User: Which surface does this antibody Fv cover on its target, a Ruminococcus phage baseplate plug family protein, or possibly one domain of it?

Target: MRSRIEVDKNKMPYQFQIMLGGSIYSMEWQYNSTSRRFTCTLCDAQGMPLVYGEPLIYGNPLFAALSHGEILPPMEIMPLDESGETQEITWENFGETVFLTLDDEGESV

Starting design: VH: EVQLVESGGGLVQPGGSLRLSCAASGLTIKDYSMSWVRQAPGKGLEWVSVFNVGGNTYNADSVKGRFTISRDNSKNTLYLQMNSLRAEDTAVYYCARHLVNGPKAVWGQGTTVTVSS VL: DIQMTQSPSSLSASVGDRVTITCRASQSDHLFVNWYQQKPGKAPKLLIYATIILLSGVPSRFSGSGSGTDFTLTISSLQPEDFAIYYCQELNLFSGISTFGPGTKVDIK

Backbone model:
Amino acid sequence: MRSRIEVDKNKMPYQFQIMLGGSIYSMEWQYNSTSRRFTCTLCDAQGMPLVYGEPLIYGNPLFAALSHGEILPPMEIMPLDESGETQEITWENFGETVFLTLDDEGESV
Amino acid sequence: EVQLVESGGGLVQPGGSLRLSCAASGLTIKDYSMSWVRQAPGKGLEWVSVFNVGGNTYNADSVKGRFTISRDNSKNTLYLQMNSLRAEDTAVYYCARHLVNGPKAVWGQGTTVTVSS
Amino acid sequence: DIQMTQSPSSLSASVGDRVTITCRASQSDHLFVNWYQQKPGKAPKLLIYATIILLSGVPSRFSGSGSGTDFTLTISSLQPEDFAIYYCQELNLFSGISTFGPGTKVDIK
């Protein structure tokens, strides 16, 4: 079972600071009820945007398609239901059975 | 699979010295910040000292000038040299990964230091 | 050194209760806190790191929140195995200097 970032869907839209791999980031979370998608905007510690509006897609790592890995969090961040019973993200299941997981069980730098 | 094993505790008179050891397996201590944390009988946790990845060390004010943290990378072992021991240094001493850059806390089982006449 | 306080110092609660433990730092300086559970005769067990990241294998009833100088550990529905002492810990990201809070004892009512 992976570690999990606590994201409170009932506070959206909102932003918080987080420490990932020894660096401080800011995540801004939103939910679009028309598209039925959660999105994350990632900023550095100074508020400089690094990634705008990254959609949360079940089983897909966040920020994985981006080529600037040195400034991005150095671990895999991915929405999963580790029981395997659910394979989609909905408003209802996010934070209940589907969690924002991160791969922090290996050796970190 | 990662283990930290403390040793070197015992009974010592006030003013005496001890050296604690923390042998690591399953992790290479030079790649992580490592710390000593103590807990006096019936009391809470108290951070004592850290050896950072870059080699810098820091001590809690309560032990500054008396304790020295060090490591031997060839033996994969962390040390705490404790001098001028006082009764208030009586505690279980834990070796732990210091969570500056990484997610996993690994703690040893602790070694007991008793300072009394 | 930064001083940490915890409130309450102890509490009694029944199985199923929602429990909230608060930790306050004497200074605000990009602080993140870790939360530990300790049972008698055992080494402390990390539950939450970087304020909001729930460690792998820790039940989802545990959550962390907070920013600035105020931080909270919440147990949404207390279980028999949760009766323990809980400690917060802050770390300075540059020096590695750290301070633990004094602990909060959670007892069965």
């Amino acid at each position: 079972m992976r570690s999990r970032i606590e994201v409170d869907k009932n506070k959206m839209p909102y932003q918080f600071q987080i420490m990932l791999g020894g660096s401080i980031y800011s995540m801004e979370w939103q939910y679009n009820s028309t598209s039925r998608r959660f999105t994350c905007t990632l900023c550095d510690a100074q508020g400089m945007p690094l990634v705008y509006g990254e959609p949360l897609i079940y089983g897909n790592p966040l920020f994985a398609a981006l080529s600037h890995g040195e400034i991005l969090p150095p671990m895999e961040i991915m929405p999963l239901d580790e029981s395997g019973e659910t394979q989609e993200i909905t408003w209802e299941n996010f934070g209940e059975t589907v969690f924002l997981t991160l791969d922090d069980e290996g050796e970190s730098v | 699979e990662v283990q930290l094993v403390e040793s070197g505790g015992g009974l010592v008179q006030p003013g005496g010295s001890l050296r604690l050891s923390c042998a690591a397996s399953g992790l290479t201590i030079k790649d992580y910040s490592m710390s000593w944390v103590r807990q006096a009988p019936g009391k809470g946790l108290e951070w004592v000292s850290v050896f950072n990845v870059g080699g810098n060390t820091y001590n809690a004010d309560s032990v500054k000038g008396r304790f020295t943290i060090s490591r031997d990378n060839s033996k994969n072992t962390l040390y705490l040299q404790m001098n001028s021991l006082r009764a208030e240094d009586t505690a279980v001493y834990y070796c732990a990964r210091h969570l500056v850059n990484g997610p996993k806390a690994v703690w040893g089982q602790g070694t007991t230091v008793t300072v009394s006449s | 050194d930064i001083q940490m306080t915890q409130s309450p110092s102890s509490l009694s609660a029944s199985v199923g209760d929602r429990v909230t433990i608060t930790c306050r730092a004497s200074q605000s300086d990009h602080l993140f806190v870790n939360w530990y559970q300790q049972k008698p005769g055992k080494a402390p067990k990390l539950l939450i790191y970087a304020t909001i990241i729930l460690l792998s294998g820790v039940p989802s009833r545990f959550s962390g929140s907070g920013s600035g100088t105020d931080f909270t550990l919440t147990i949404s529905s207390l279980q028999p195995e949760d009766f323990a002492i809980y400690y917060c810990q802050e770390l300075n990201l540059f020096s590695g200097i750290s301070t633990f809070g004094p602990g909060t004892k959670v007892d069965i009512k």

Expert: It covers the target's N-terminal strand around R4, a largely hydrophobic patch formed by F16, I18, M19, I24 and L102, and the acidic tail from D104 onward. Numbering runs sequentially along each chain, without an antibody scheme. All structures and outcomes here are computed predictions, not assay measurements.

User: Would the first trial, light-chain L31V, likely compromise the hold on the target?

Expert: Yes, the predicted hold is far weaker. L31 in CDR-L1 makes no steady target contact, yet with valine the complex cannot be placed reliably. Contacts don't explain this, though a β-branched residue might disturb the loop.

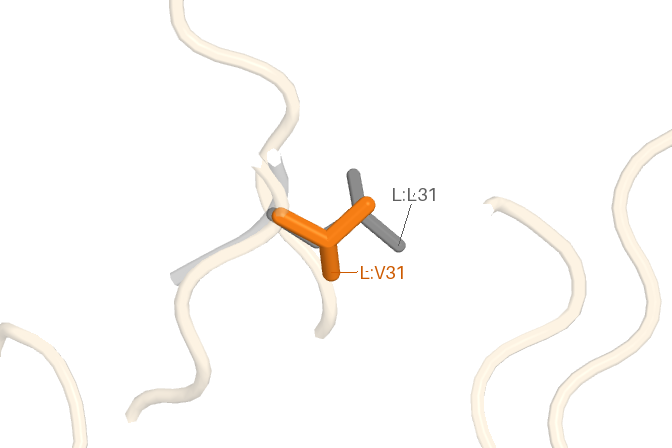
Light-chain L31V has no target residue near enough to draw; close-ups show old side chains in gray, new ones in orange and target residues in blue. Dashes in these pictures mark polar contacts in a single prediction; a bond that most other predictions lack is treated as absent in the text.

User: Tell me whether light-chain L55Q gains or loses affinity.

Expert: It is predicted to lose a great deal. L55 in CDR-L2 only grazes target S3, and glutamine leaves no dependable binding mode. Perhaps the nonpolar leucine supports the loop's shape.

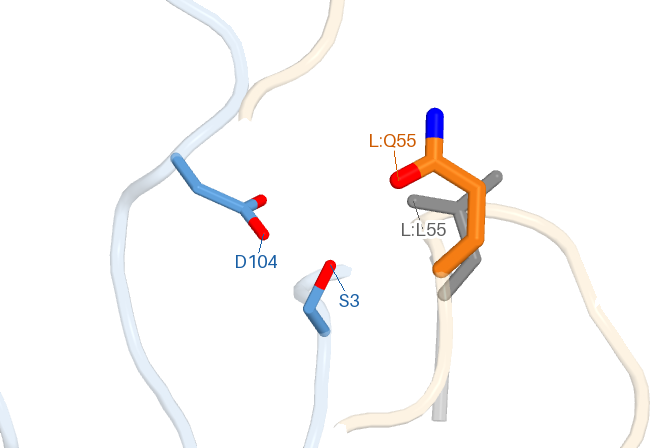
Light-chain L55Q is overlaid on the earlier pose beside target S3 and D104.

User: Is light-chain I53Y expected to enhance or reduce affinity?

Expert: It is expected to reduce it sharply. I53 in CDR-L2 rests against target I18 and L102, and the tyrosine variant finds no clear placement. A large ring with a hydroxyl may fit poorly against those aliphatic side chains.

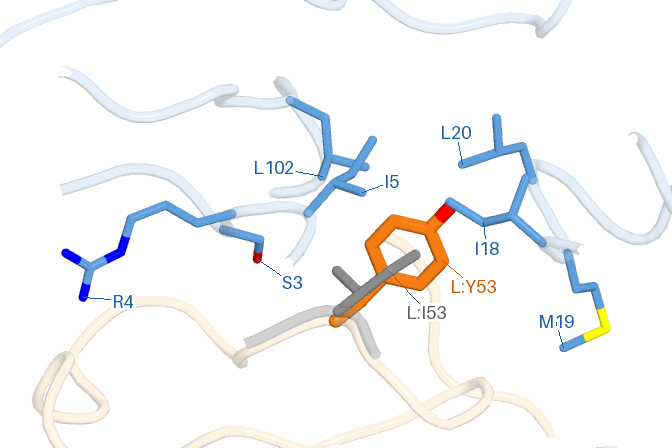
Light-chain I53Y is overlaid on the earlier pose among target residues including I18 and L102.

User: Is heavy-chain N101W with light-chain L54Q a gain-of-affinity pair?

Expert: No, predicted affinity falls steeply. N101 in CDR-H3 lies against target G22, while L54 in CDR-L2 packs on target R4 and shares a backbone hydrogen bond with it. The variant's pose is uncertain. Tryptophan's bulk or glutamine's polarity could be responsible.

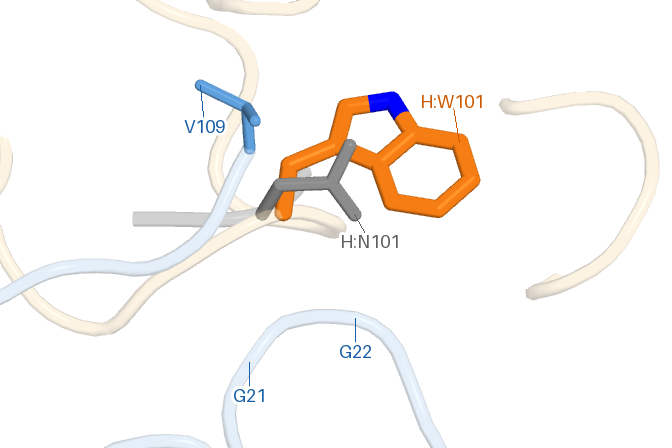
Heavy-chain N101W appears with target G21, G22 and V109.

User: What do heavy-chain G26N and P103E do to the strength of the complex?

Expert: They weaken it greatly in the prediction. G26 in CDR-H1 has no lasting target contact, and P103 in CDR-H3 sits against target D104. The variant has no convincing pose. Glutamate could be repelled by the acidic tail, but losing proline's rigidity or glycine's flexibility could also matter.

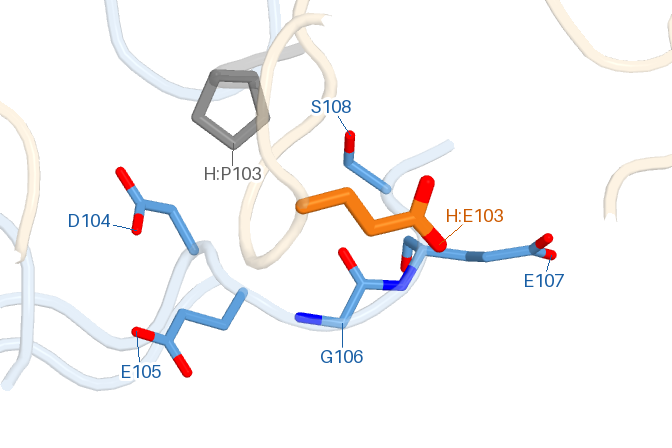
Heavy-chain P103E is overlaid on the earlier pose beside target D104 through S108.

User: Would light-chain L55F likely compromise the hold?

Expert: Yes, the modelled hold weakens, though less than with glutamine. Phenylalanine brushes target S3 as leucine does. Heavy-chain P103 gains contact with target E105, but light-chain S56 loses its packing on target R2, and light-chain V58 loses its backbone hydrogen bond to target R4. Both replacements at 55 suggest that leucine's shape and nonpolar character help seat this segment.

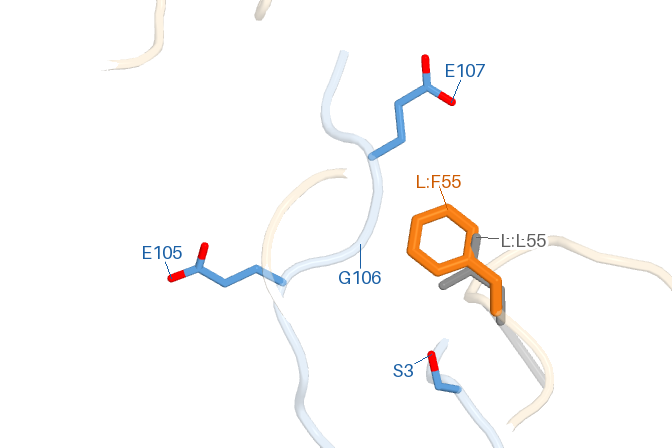
Light-chain L55F appears with target S3, E105, G106 and E107.

User: Does heavy-chain K104M with light-chain F32Y gain or lose affinity?

Expert: It loses heavily in the prediction. Heavy-chain K104 in CDR-H3 meets target E105, and light-chain F32 in CDR-L1 covers target Q17, I18, M19 and I24. No trustworthy pose remains. Removing a positive charge near the tail or adding a hydroxyl at the hydrophobic patch could each be costly.

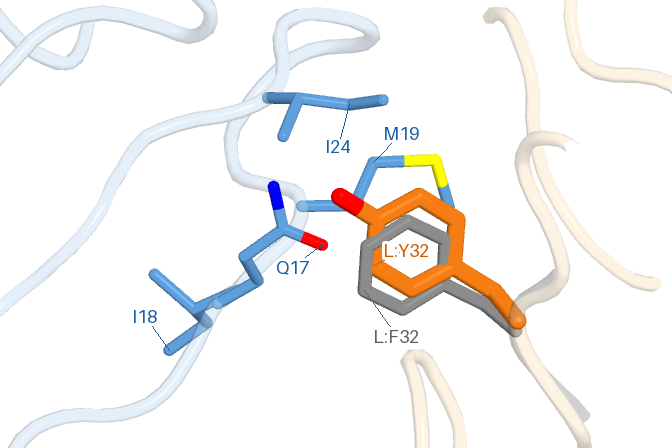
Light-chain F32Y is overlaid on the earlier pose against target Q17, I18, M19 and I24.

User: Are heavy-chain Y32S and light-chain I53Q expected to be enhancing or reducing?

Expert: They are expected to be strongly reducing. Heavy-chain Y32 in CDR-H1 has no consistent target contact, whereas light-chain I53 packs against target I18 and L102. The variant cannot be positioned with confidence. Like I53Y, this fits a preference for an aliphatic residue at 53, although Y32S may contribute.

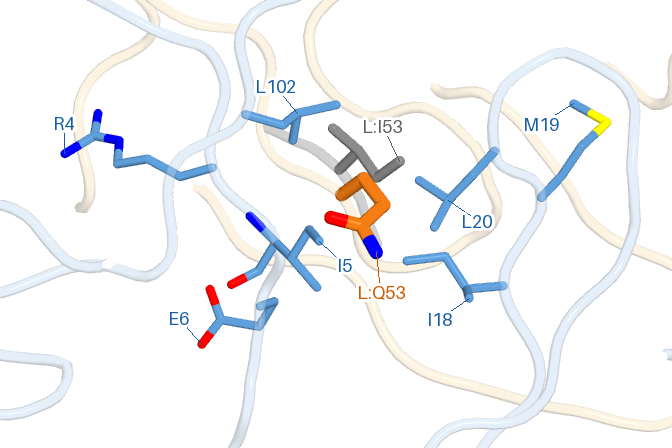
Light-chain I53Q is overlaid on the earlier pose near target I18, L20 and L102.

User: Do heavy-chain R97T and K104Y make a gain-of-affinity pair?

Expert: No, computed affinity drops a long way. R97, at the base of CDR-H3, makes no steady target contact, while K104 touches target E105. The variant's placement is unresolved. Two positive charges disappear opposite an acidic target, which may matter, but R97 could also be bracing its loop.

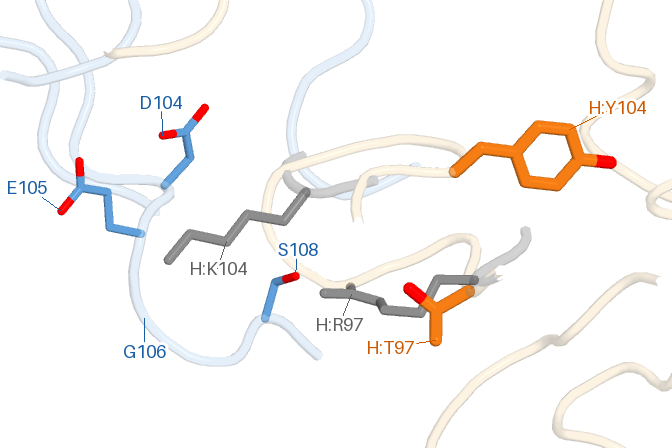
Heavy-chain K104Y and R97T are overlaid on the earlier pose with target D104, E105, G106 and S108.

User: What do light-chain L54I and F94L do to the strength of the complex?

Expert: They are predicted to strengthen it, and the pair becomes the working design. I54 keeps leucine's backbone hydrogen bond and packing with target R4. Position 94 in CDR-L3 has no steady target contact with either residue. Isoleucine's β-branching may favor a strand-like backbone, but the contacts are unchanged and neither mutation can be credited alone.

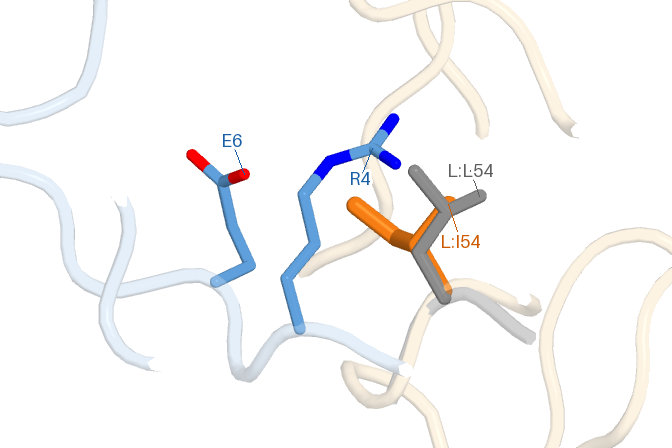
Light-chain L54I appears beside target R4 and E6.

User: Would heavy-chain G102F with light-chain F32R likely compromise the hold?

Expert: Yes, severely, according to the prediction. Heavy-chain G102 in CDR-H3 just reaches target S108, and light-chain F32 lies across the patch around target M19. The variant has no credible pose. Arginine would put a charge on a mostly nonpolar surface, and replacing glycine might strain CDR-H3.

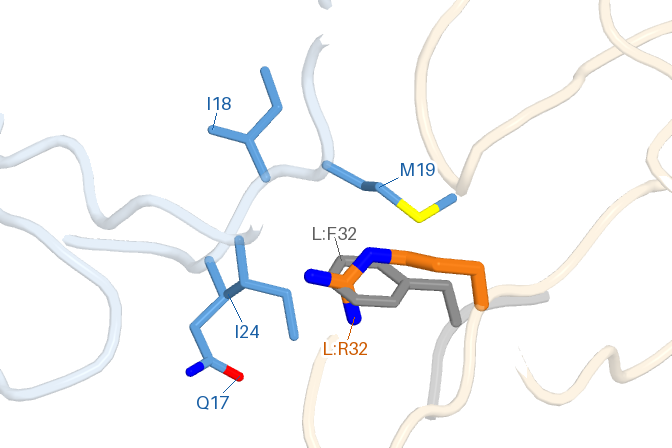
Light-chain F32R is overlaid on the earlier pose against target Q17, I18, M19 and I24.

User: Tell me whether heavy-chain V100I gains or loses affinity.

Expert: It gains predicted affinity and joins L54I and F94L in the working design. V100 in CDR-H3 skims target M19, while isoleucine skims target G22 instead. Such faint contacts explain little, though the extra carbon may improve local packing.

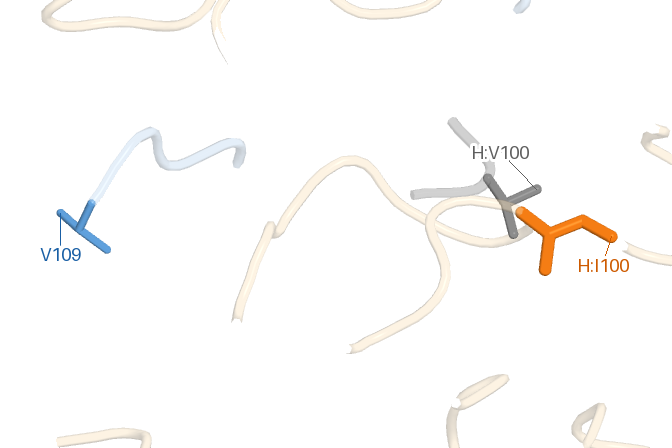
Heavy-chain V100I appears with target V109.

User: On this working design, is light-chain L31V expected to enhance or reduce affinity?

Expert: It is expected to reduce it, though less drastically than on the starting design. Neither leucine nor valine holds a target contact. Losses in both settings suggest an indirect role, perhaps positioning neighboring light-chain F32.

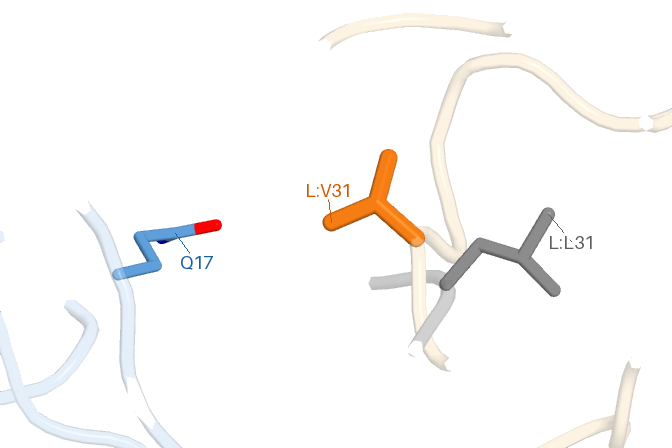
Light-chain L31V appears near target Q17.

User: Are light-chain F32H and L93H gain-of-affinity mutations together?

Expert: No, they cause a large predicted loss. H32 keeps contact with target M19 but gives up Q17, I18 and I24. H93 in CDR-L3 still meets target M19 and I24, as leucine does, and light-chain S56 gains a hydrogen bond to target M1's backbone. The lost coverage points toward position 32, although either polar ring could suit this patch poorly.

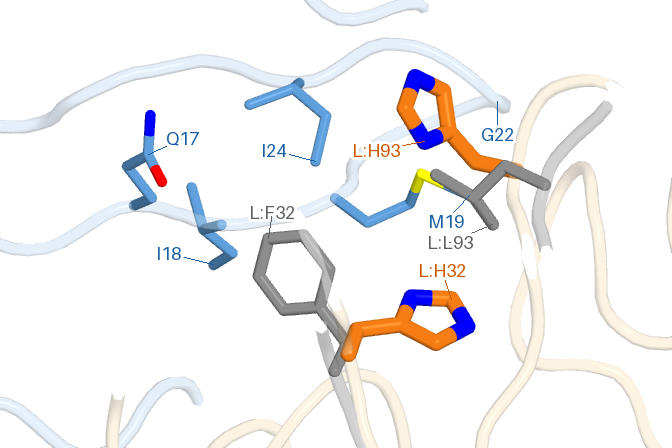
Light-chain F32H and L93H appear with target Q17, I18, M19, G22 and I24.

User: What does heavy-chain A105D do to the strength of the complex?

Expert: Nothing notable is predicted, so the working design keeps alanine. A105 in CDR-H3 lightly touches target E107 and V109. Aspartate loses those contacts, while light-chain S56 gains a hydrogen bond to target M1's backbone. The position seems peripheral enough to tolerate a negative charge.

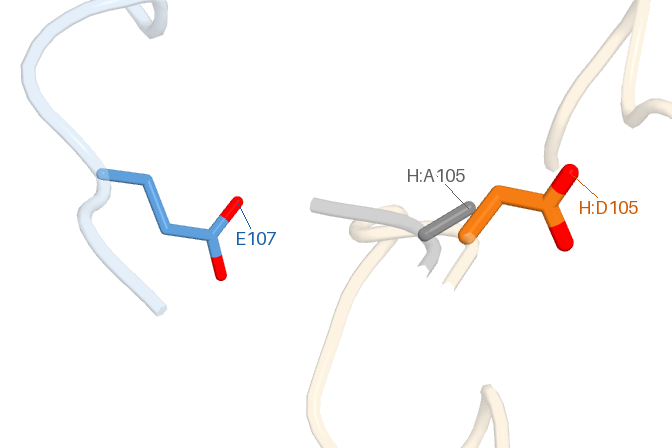
Heavy-chain A105D appears beside target E107.

User: Which design is best overall?

Expert: The one carrying light-chain L54I and F94L with heavy-chain V100I. It is predicted to bind better than the starting design, with moderate confidence in the modelled interface.

Final design: VH: EVQLVESGGGLVQPGGSLRLSCAASGLTIKDYSMSWVRQAPGKGLEWVSVFNVGGNTYNADSVKGRFTISRDNSKNTLYLQMNSLRAEDTAVYYCARHLINGPKAVWGQGTTVTVSS VL: DIQMTQSPSSLSASVGDRVTITCRASQSDHLFVNWYQQKPGKAPKLLIYATIIILSGVPSRFSGSGSGTDFTLTISSLQPEDFAIYYCQELNLLSGISTFGPGTKVDIK

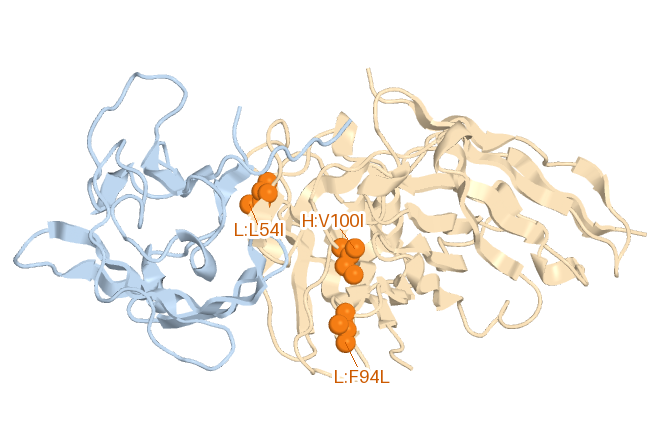
The final complex shows the target in pale blue, the binder in pale orange and side chains changed from the start as orange spheres.

User: What does this target want from a binder?

Expert: The predictions favor an interface led by the light chain. Light-chain I52 and I54 pair their backbones with target E6 and R4, and light-chain V58 and P59 add backbone hydrogen bonds to R4. The hydrophobic patch appears to want nonpolar partners: light-chain I52 on target F16 and I18, I53 on I18, and F32 and L93 on M19 and I24.

Along the target's tail, heavy-chain P103 meets D104 and G106, light-chain L55 meets G106 through S108, and light-chain K45 and L46 engage S108. Leucine is favored at light-chain 31 and 55, and isoleucine at heavy-chain 100.

The predictions argue against tyrosine at light-chain 53 and glutamine or phenylalanine at light-chain 55. With less certainty, since these mutations come in pairs, they also disfavor polar replacements for light-chain F32, I53 and L93, and the loss of heavy-chain P103 or K104. The predicted gains come from modest exchanges among hydrophobic residues, though L31V shows that even those can cost.